Researcher: The target is the protein component of ribonuclease P from Gammaproteobacteria.

Target sequence: MTEYCFPRHVRLLNAGDYQSVFNDTSSKVFAGEFLLLARKRDDDQTRLGLIVSKKTDKRAVGRNRIKRLVRDSFRHHKIPLSGLDIVFLARHGIKELENADLHNRLDKAWDQLAKKALKPTQNKKRDQSRQK

Starting minibinder: SKKKLLKRFVFVDDDYQLRGLRDKKGTIIFIIRGKGISLHEALKELEKQLGIKLDILFELEDSLLVETSDNDVILFINEDDDTIKVKIFPED

Modeller: Every structure and binding effect here is a computer prediction, not a measurement.

Researcher: Round one is F58->Y, on the binder's fourth strand. What does F58 touch?

Modeller: That is unclear, since the starting design has no reliable placement on the target. Predicted binding is unchanged, and the variant is equally unsettled, so we learn little about the added hydroxyl. The start remains the current lead.

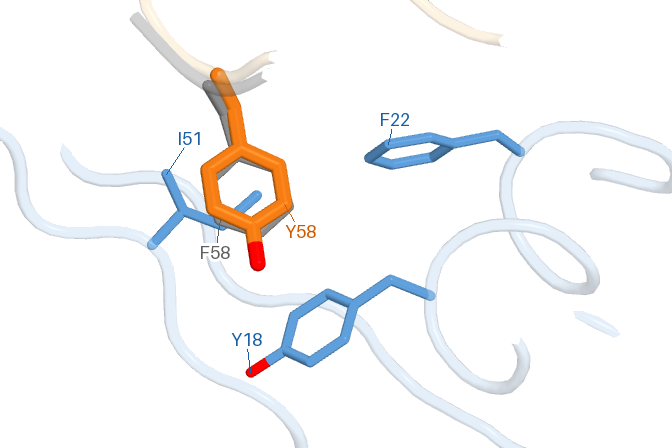
F58->Y near target Y18, F22 and I51, with the old side chain gray, the new one orange and target residues blue. Only one of the repeated predictions is pictured each time, with dashes for its possible hydrogen bonds; a bond that most other predictions lack is treated as absent in the text.

Researcher: What about K4->E in the helix, K24->V and D72->G in strands, and K25->D in a loop, all without known contacts?

Modeller: The modelled interaction gets stronger, and this becomes the current lead. D25 forms a salt bridge with target K28, G72 grazes target R91, and E4 and V24 make no lasting contact. Shedding lysines may suit this positively charged target, but no swap can be credited alone.

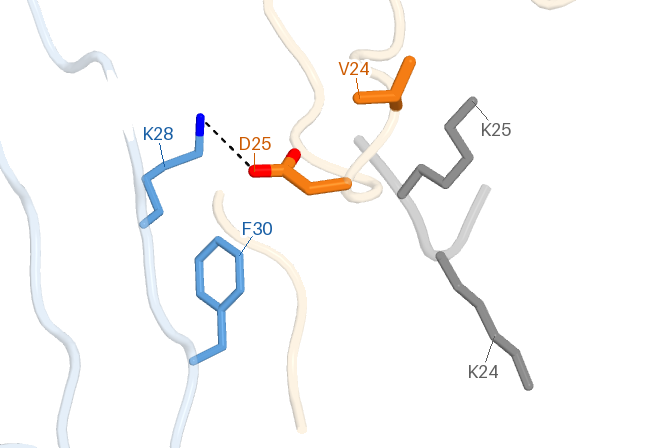
K25->D and K24->V with target K28 and F30.

Researcher: Binder F89, on strand seven, lies against target K28, F30, L35 and L37. How does F89->D fare?

Modeller: It is predicted to be severely damaging and is dropped. The binder no longer settles into a dependable position, probably because a small, charged side chain cannot replace a ring on that largely hydrophobic patch.

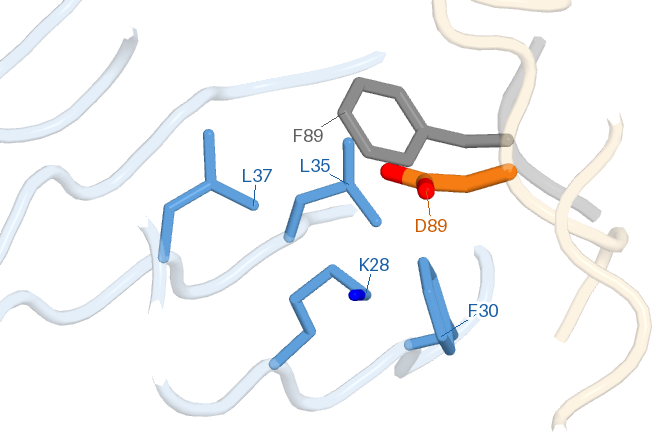
F89->D laid onto the earlier pose, with target K28, F30, L35 and L37.

Researcher: And P90->Y, where the binder's loop proline rests on target F30?

Modeller: That outperforms in silico and is kept. Y90 only brushes target K28 and F30. Binder D25 trades its salt bridge for a backbone hydrogen bond to target K28, while binder E67 and K87 gain hydrogen bonds to the backbone of target H92 and F22, respectively. Removing proline's constraint may let the binder settle differently.

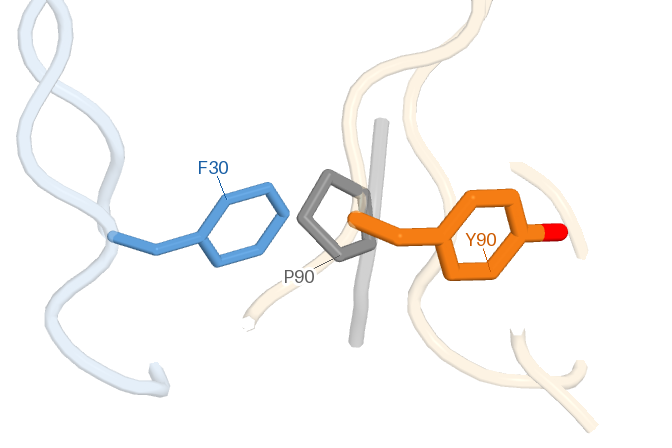
P90->Y beside target F30.

Researcher: Its loop neighbour E91 also leans on target F30. What does E91->M do?

Modeller: Predicted binding stays level, so the current lead stands. M91 reaches target F30 and G32, and binder I77 meets target N23, but the extra contact brings no evident benefit.

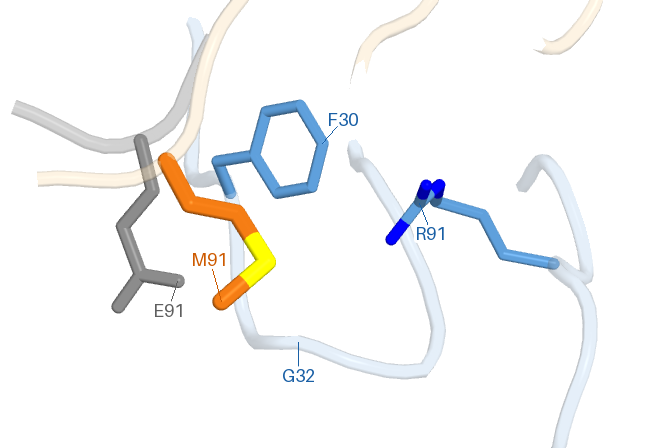
E91->M with target F30, G32 and R91.

Researcher: Now take T27->W, N71->Y, V73->M and L75->M, all in strands. T27 skims target K28, and N71's backbone hydrogen-bonds to target R91. V73 sits against target L35, L89 and R91, and L75 against target F22.

Modeller: The set is predicted to bind far worse and is discarded. W27 touches target T25 and K28, and M75 adds target L37, but Y71 loses the hydrogen bond and M73 loses target L89. Larger side chains may disturb a close fit, though the culprit is not isolated.

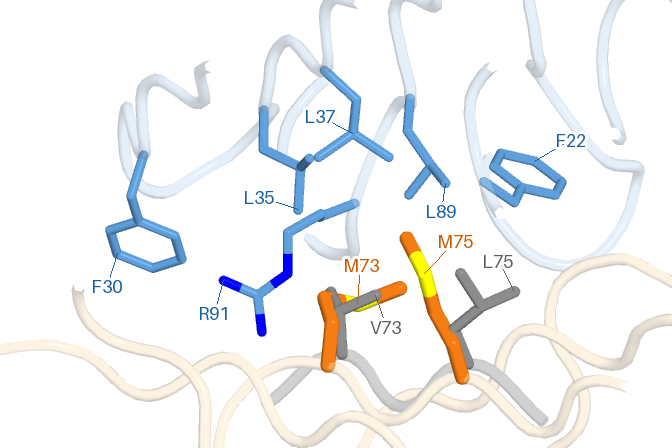
V73->M and L75->M with target F22, F30, L35, L37, L89 and R91.

Researcher: Binder E67, on strand five, makes a salt bridge with target R91 and a hydrogen bond to target H92's backbone. What if it is shortened, E67->D?

Modeller: Predicted binding is stronger, giving a new current lead. D67 keeps both interactions. Binder D55 gains a hydrogen bond to target H92, and binder Y90's backbone replaces D25's in bonding to target K28. The shorter acid may hold the same partners with less flexibility.

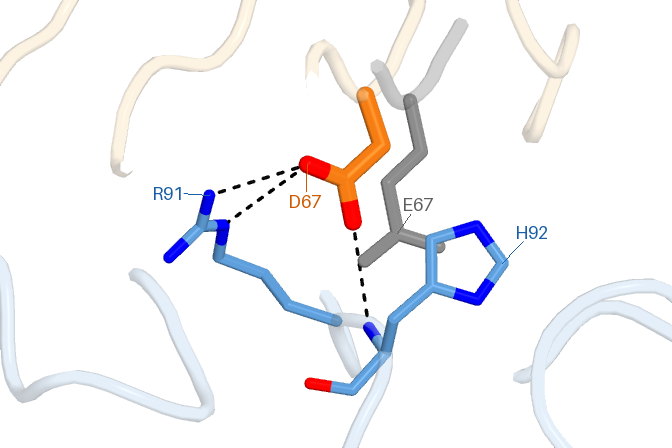
E67->D with target R91 and H92.

Researcher: Back to binder T27, which just reaches target K28. How about T27->I?

Modeller: It is predicted to be tolerated, without gain, and is not kept. I27 sits more fully against K28, and binder K87 bonds to target N23's backbone, but this position seems to matter little.

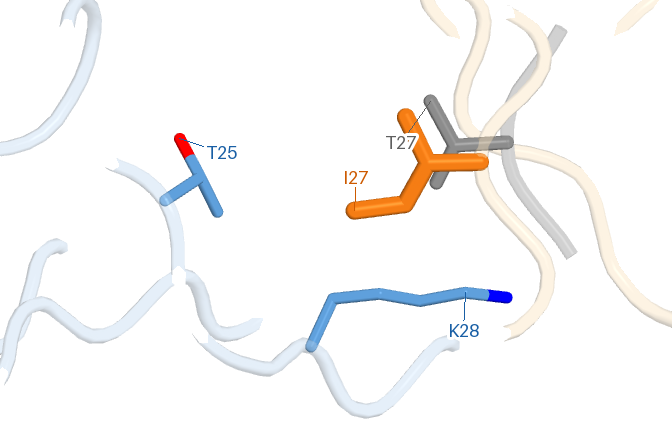
T27->I with target T25 and K28.

Researcher: This round combines F11->E in the helix, I74->V and N78->Q on strand six, and E91->D. Only E91 has steady contacts, touching target F30 and hydrogen-bonding to target G32's backbone.

Modeller: The combination is predicted to be advantageous and becomes the current lead. D91 keeps F30 but loses the hydrogen bond, the other swapped positions stay off the target, and binder S63 regains contact with target F22. These contacts do not clearly explain the gain.

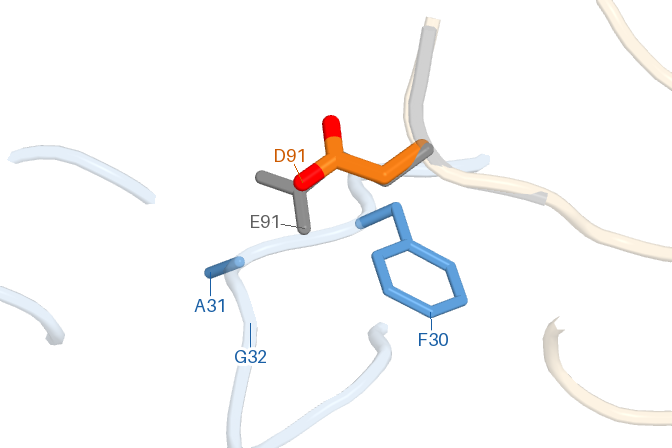
E91->D with target F30, A31 and G32.

Researcher: Binder N71 now has no stable partner on the target. Does N71->T matter?

Modeller: It performs about the same in silico and is left out. T71 finds no partner either, and binder S69 loses its backbone hydrogen bond to target R91 at no apparent cost.

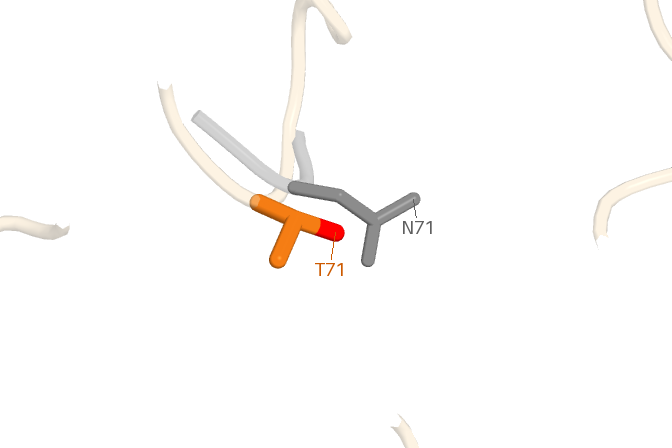
N71->T, with no target residue near enough to draw.

Researcher: Binder F58 nestles against target Y18, F22 and I51. What happens with F58->W?

Modeller: The modelled interaction gets weaker, so phenylalanine stays. W58 touches the same residues, but binder L57 loses target S53. The larger ring may push the neighbouring backbone away.

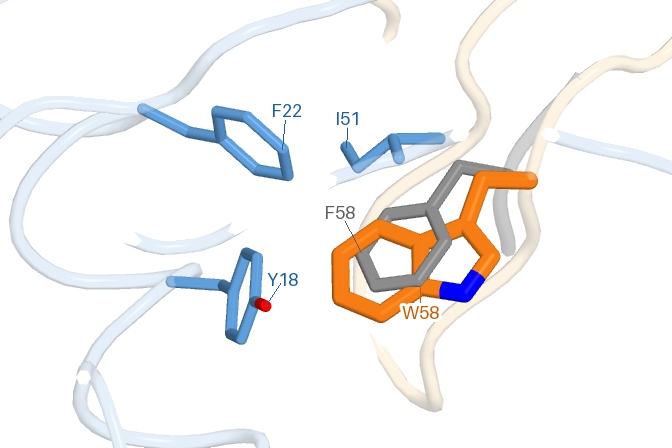
F58->W with target Y18, F22 and I51.

Researcher: And D23->E, at a position on the binder's second strand with no steady target contact?

Modeller: Predicted binding holds steady, as does the current lead. E23 also stays clear of the target and keeps the same charge, which probably explains it, although binder F89 picks up target F30.

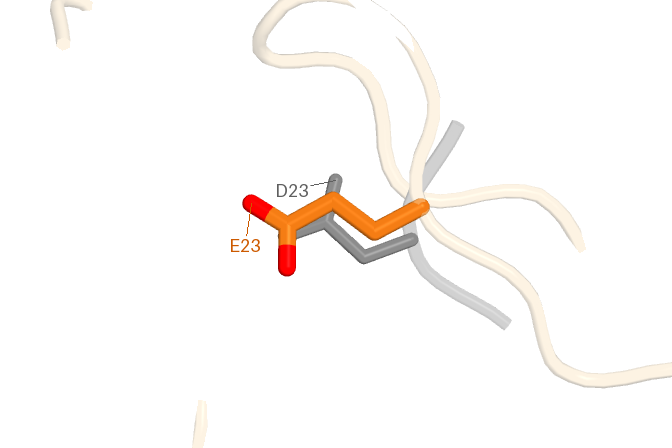
D23->E, with no target residue within drawing range.

Researcher: Consider F58->Y, D62->S, S63->H and D67->E. F58 and D67 have the partners already described. Loop residue D62 grazes target Q19, while S63, on strand five, hydrogen-bonds to Q19 and touches target F22.

Modeller: This underperforms badly in silico and is set aside. Y58, S62 and E67 keep their partners, but H63 bonds to target N23 instead of Q19. Binder L57 loses target S53, and binder L60 loses target Y18. Added bulk at 58 and 63 may crowd the target's helix, and reversing the earlier gain at 67 may contribute.

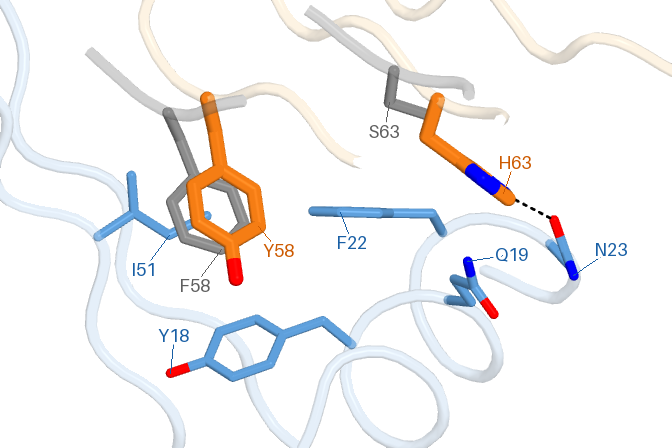
F58->Y and S63->H with target Y18, Q19, F22, N23 and I51.

Researcher: What of D55->E, F58->H, L75->V and D92->E? Binder D55 forms a salt bridge with target K55, F58 and L75 both touch target F22, and the terminal D92 skims target K28.

Modeller: That design is predicted to bind worse and is not adopted. E55 and V75 retain their contacts, while E92 has none. H58 touches target I51 and S53 but leaves Y18 and F22, and binder L60 loses target A15 and Q19. Poorer hydrophobic cover of the helix is a plausible cause, though the swaps are not separated.

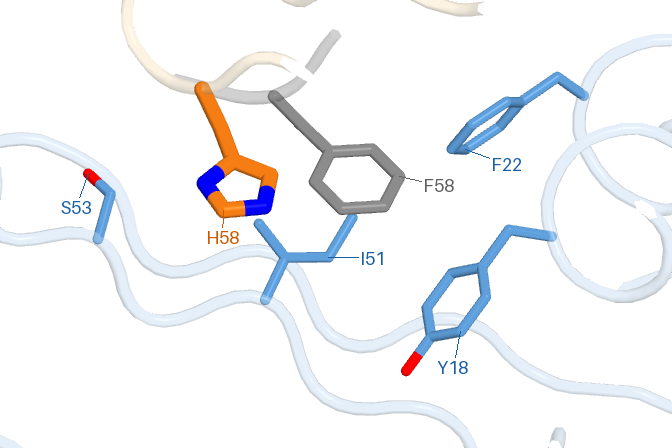
F58->H with target Y18, F22, I51 and S53.

Researcher: Binder V73 is tucked against target L35, L89 and R91. How does V73->F do?

Modeller: Predicted binding is much weaker, so valine stays. No trustworthy binding position remains. The space probably cannot take a ring, which also fits the setback in the round containing M73.

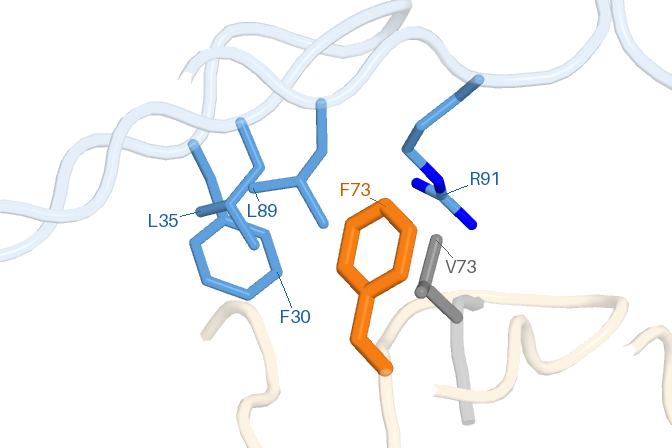
V73->F with target F30, L35, L89 and R91.

Researcher: Then there are the strand swaps I56->V, L57->F, F58->Q and L65->Q. I56 brushes target S53 and K55, L57 touches target S53 and L89, F58 meets target Y18, F22 and I51, and L65 touches target L89.

Modeller: Together they are predicted to be highly damaging and are dropped. The binder shifts, with F57 now against target K55, T56, R91 and H92. V56's backbone hydrogen-bonds to target K55, Q58 bonds to target S53, T56 and A90, and Q65 also bonds to A90. However, position 58 abandons target Y18 and F22. The new polar bonds apparently cannot repay the lost hydrophobic contact, although no single swap is isolated.

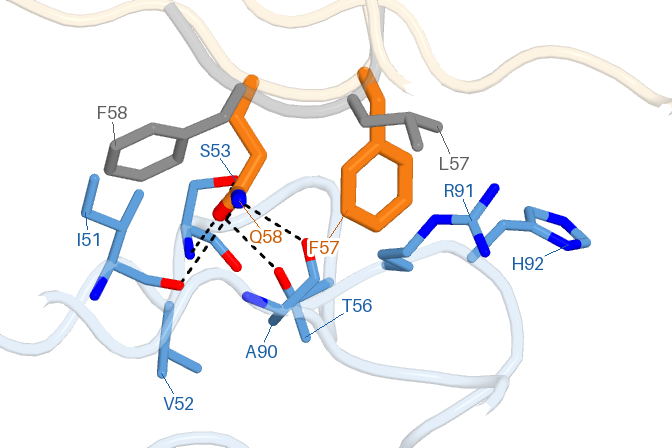
L57->F and F58->Q, with the old binder laid onto the new pose, near target I51, V52, S53, T56, A90, R91 and H92.

Researcher: Which design is best overall?

Modeller: The one from round nine, carrying K4->E, F11->E, K24->V, K25->D, E67->D, D72->G, I74->V, N78->Q, P90->Y and E91->D. It is predicted to bind far better than the start, with a confidently modelled interface.

Final sequence: SKKELLKRFVEVDDDYQLRGLRDVDGTIIFIIRGKGISLHEALKELEKQLGIKLDILFELEDSLLVDTSDNGVVLFIQEDDDTIKVKIFYDD

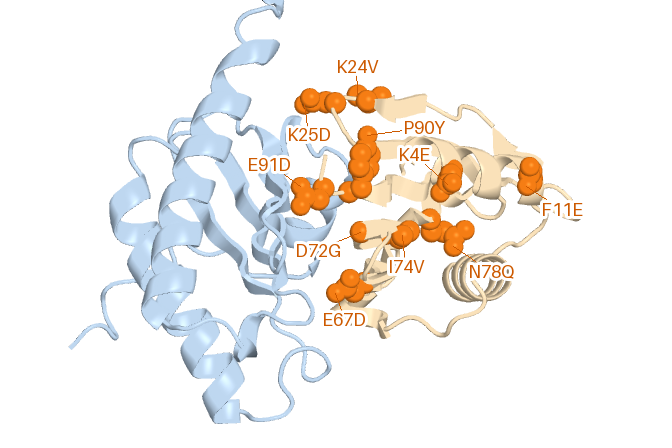
The final complex, with the target pale blue, the binder pale orange and side chains that differ from the start as orange spheres.

Researcher: What does this target want from a binder?

Modeller: The predictions favor a closely fitted hydrophobic face. Binder F58, L60, L75 and I77 cover the target helix around F22. Binder L57, L65 and V73 meet target L89, and binder F89 covers target L35 and L37. The clearest preferences are phenylalanine at 58 and 89 and a compact valine at 73.

Around that face, they favor short acids at binder 55 and 67, facing target K55 and R91, and a small hydrogen-bonding serine at 63 for target Q19. Tyrosine is preferred to proline at binder 90, whose backbone bonds to target K28. Avoid extra bulk at 58 or 73, and charged or polar replacements within the hydrophobic face, even when they offer new hydrogen bonds.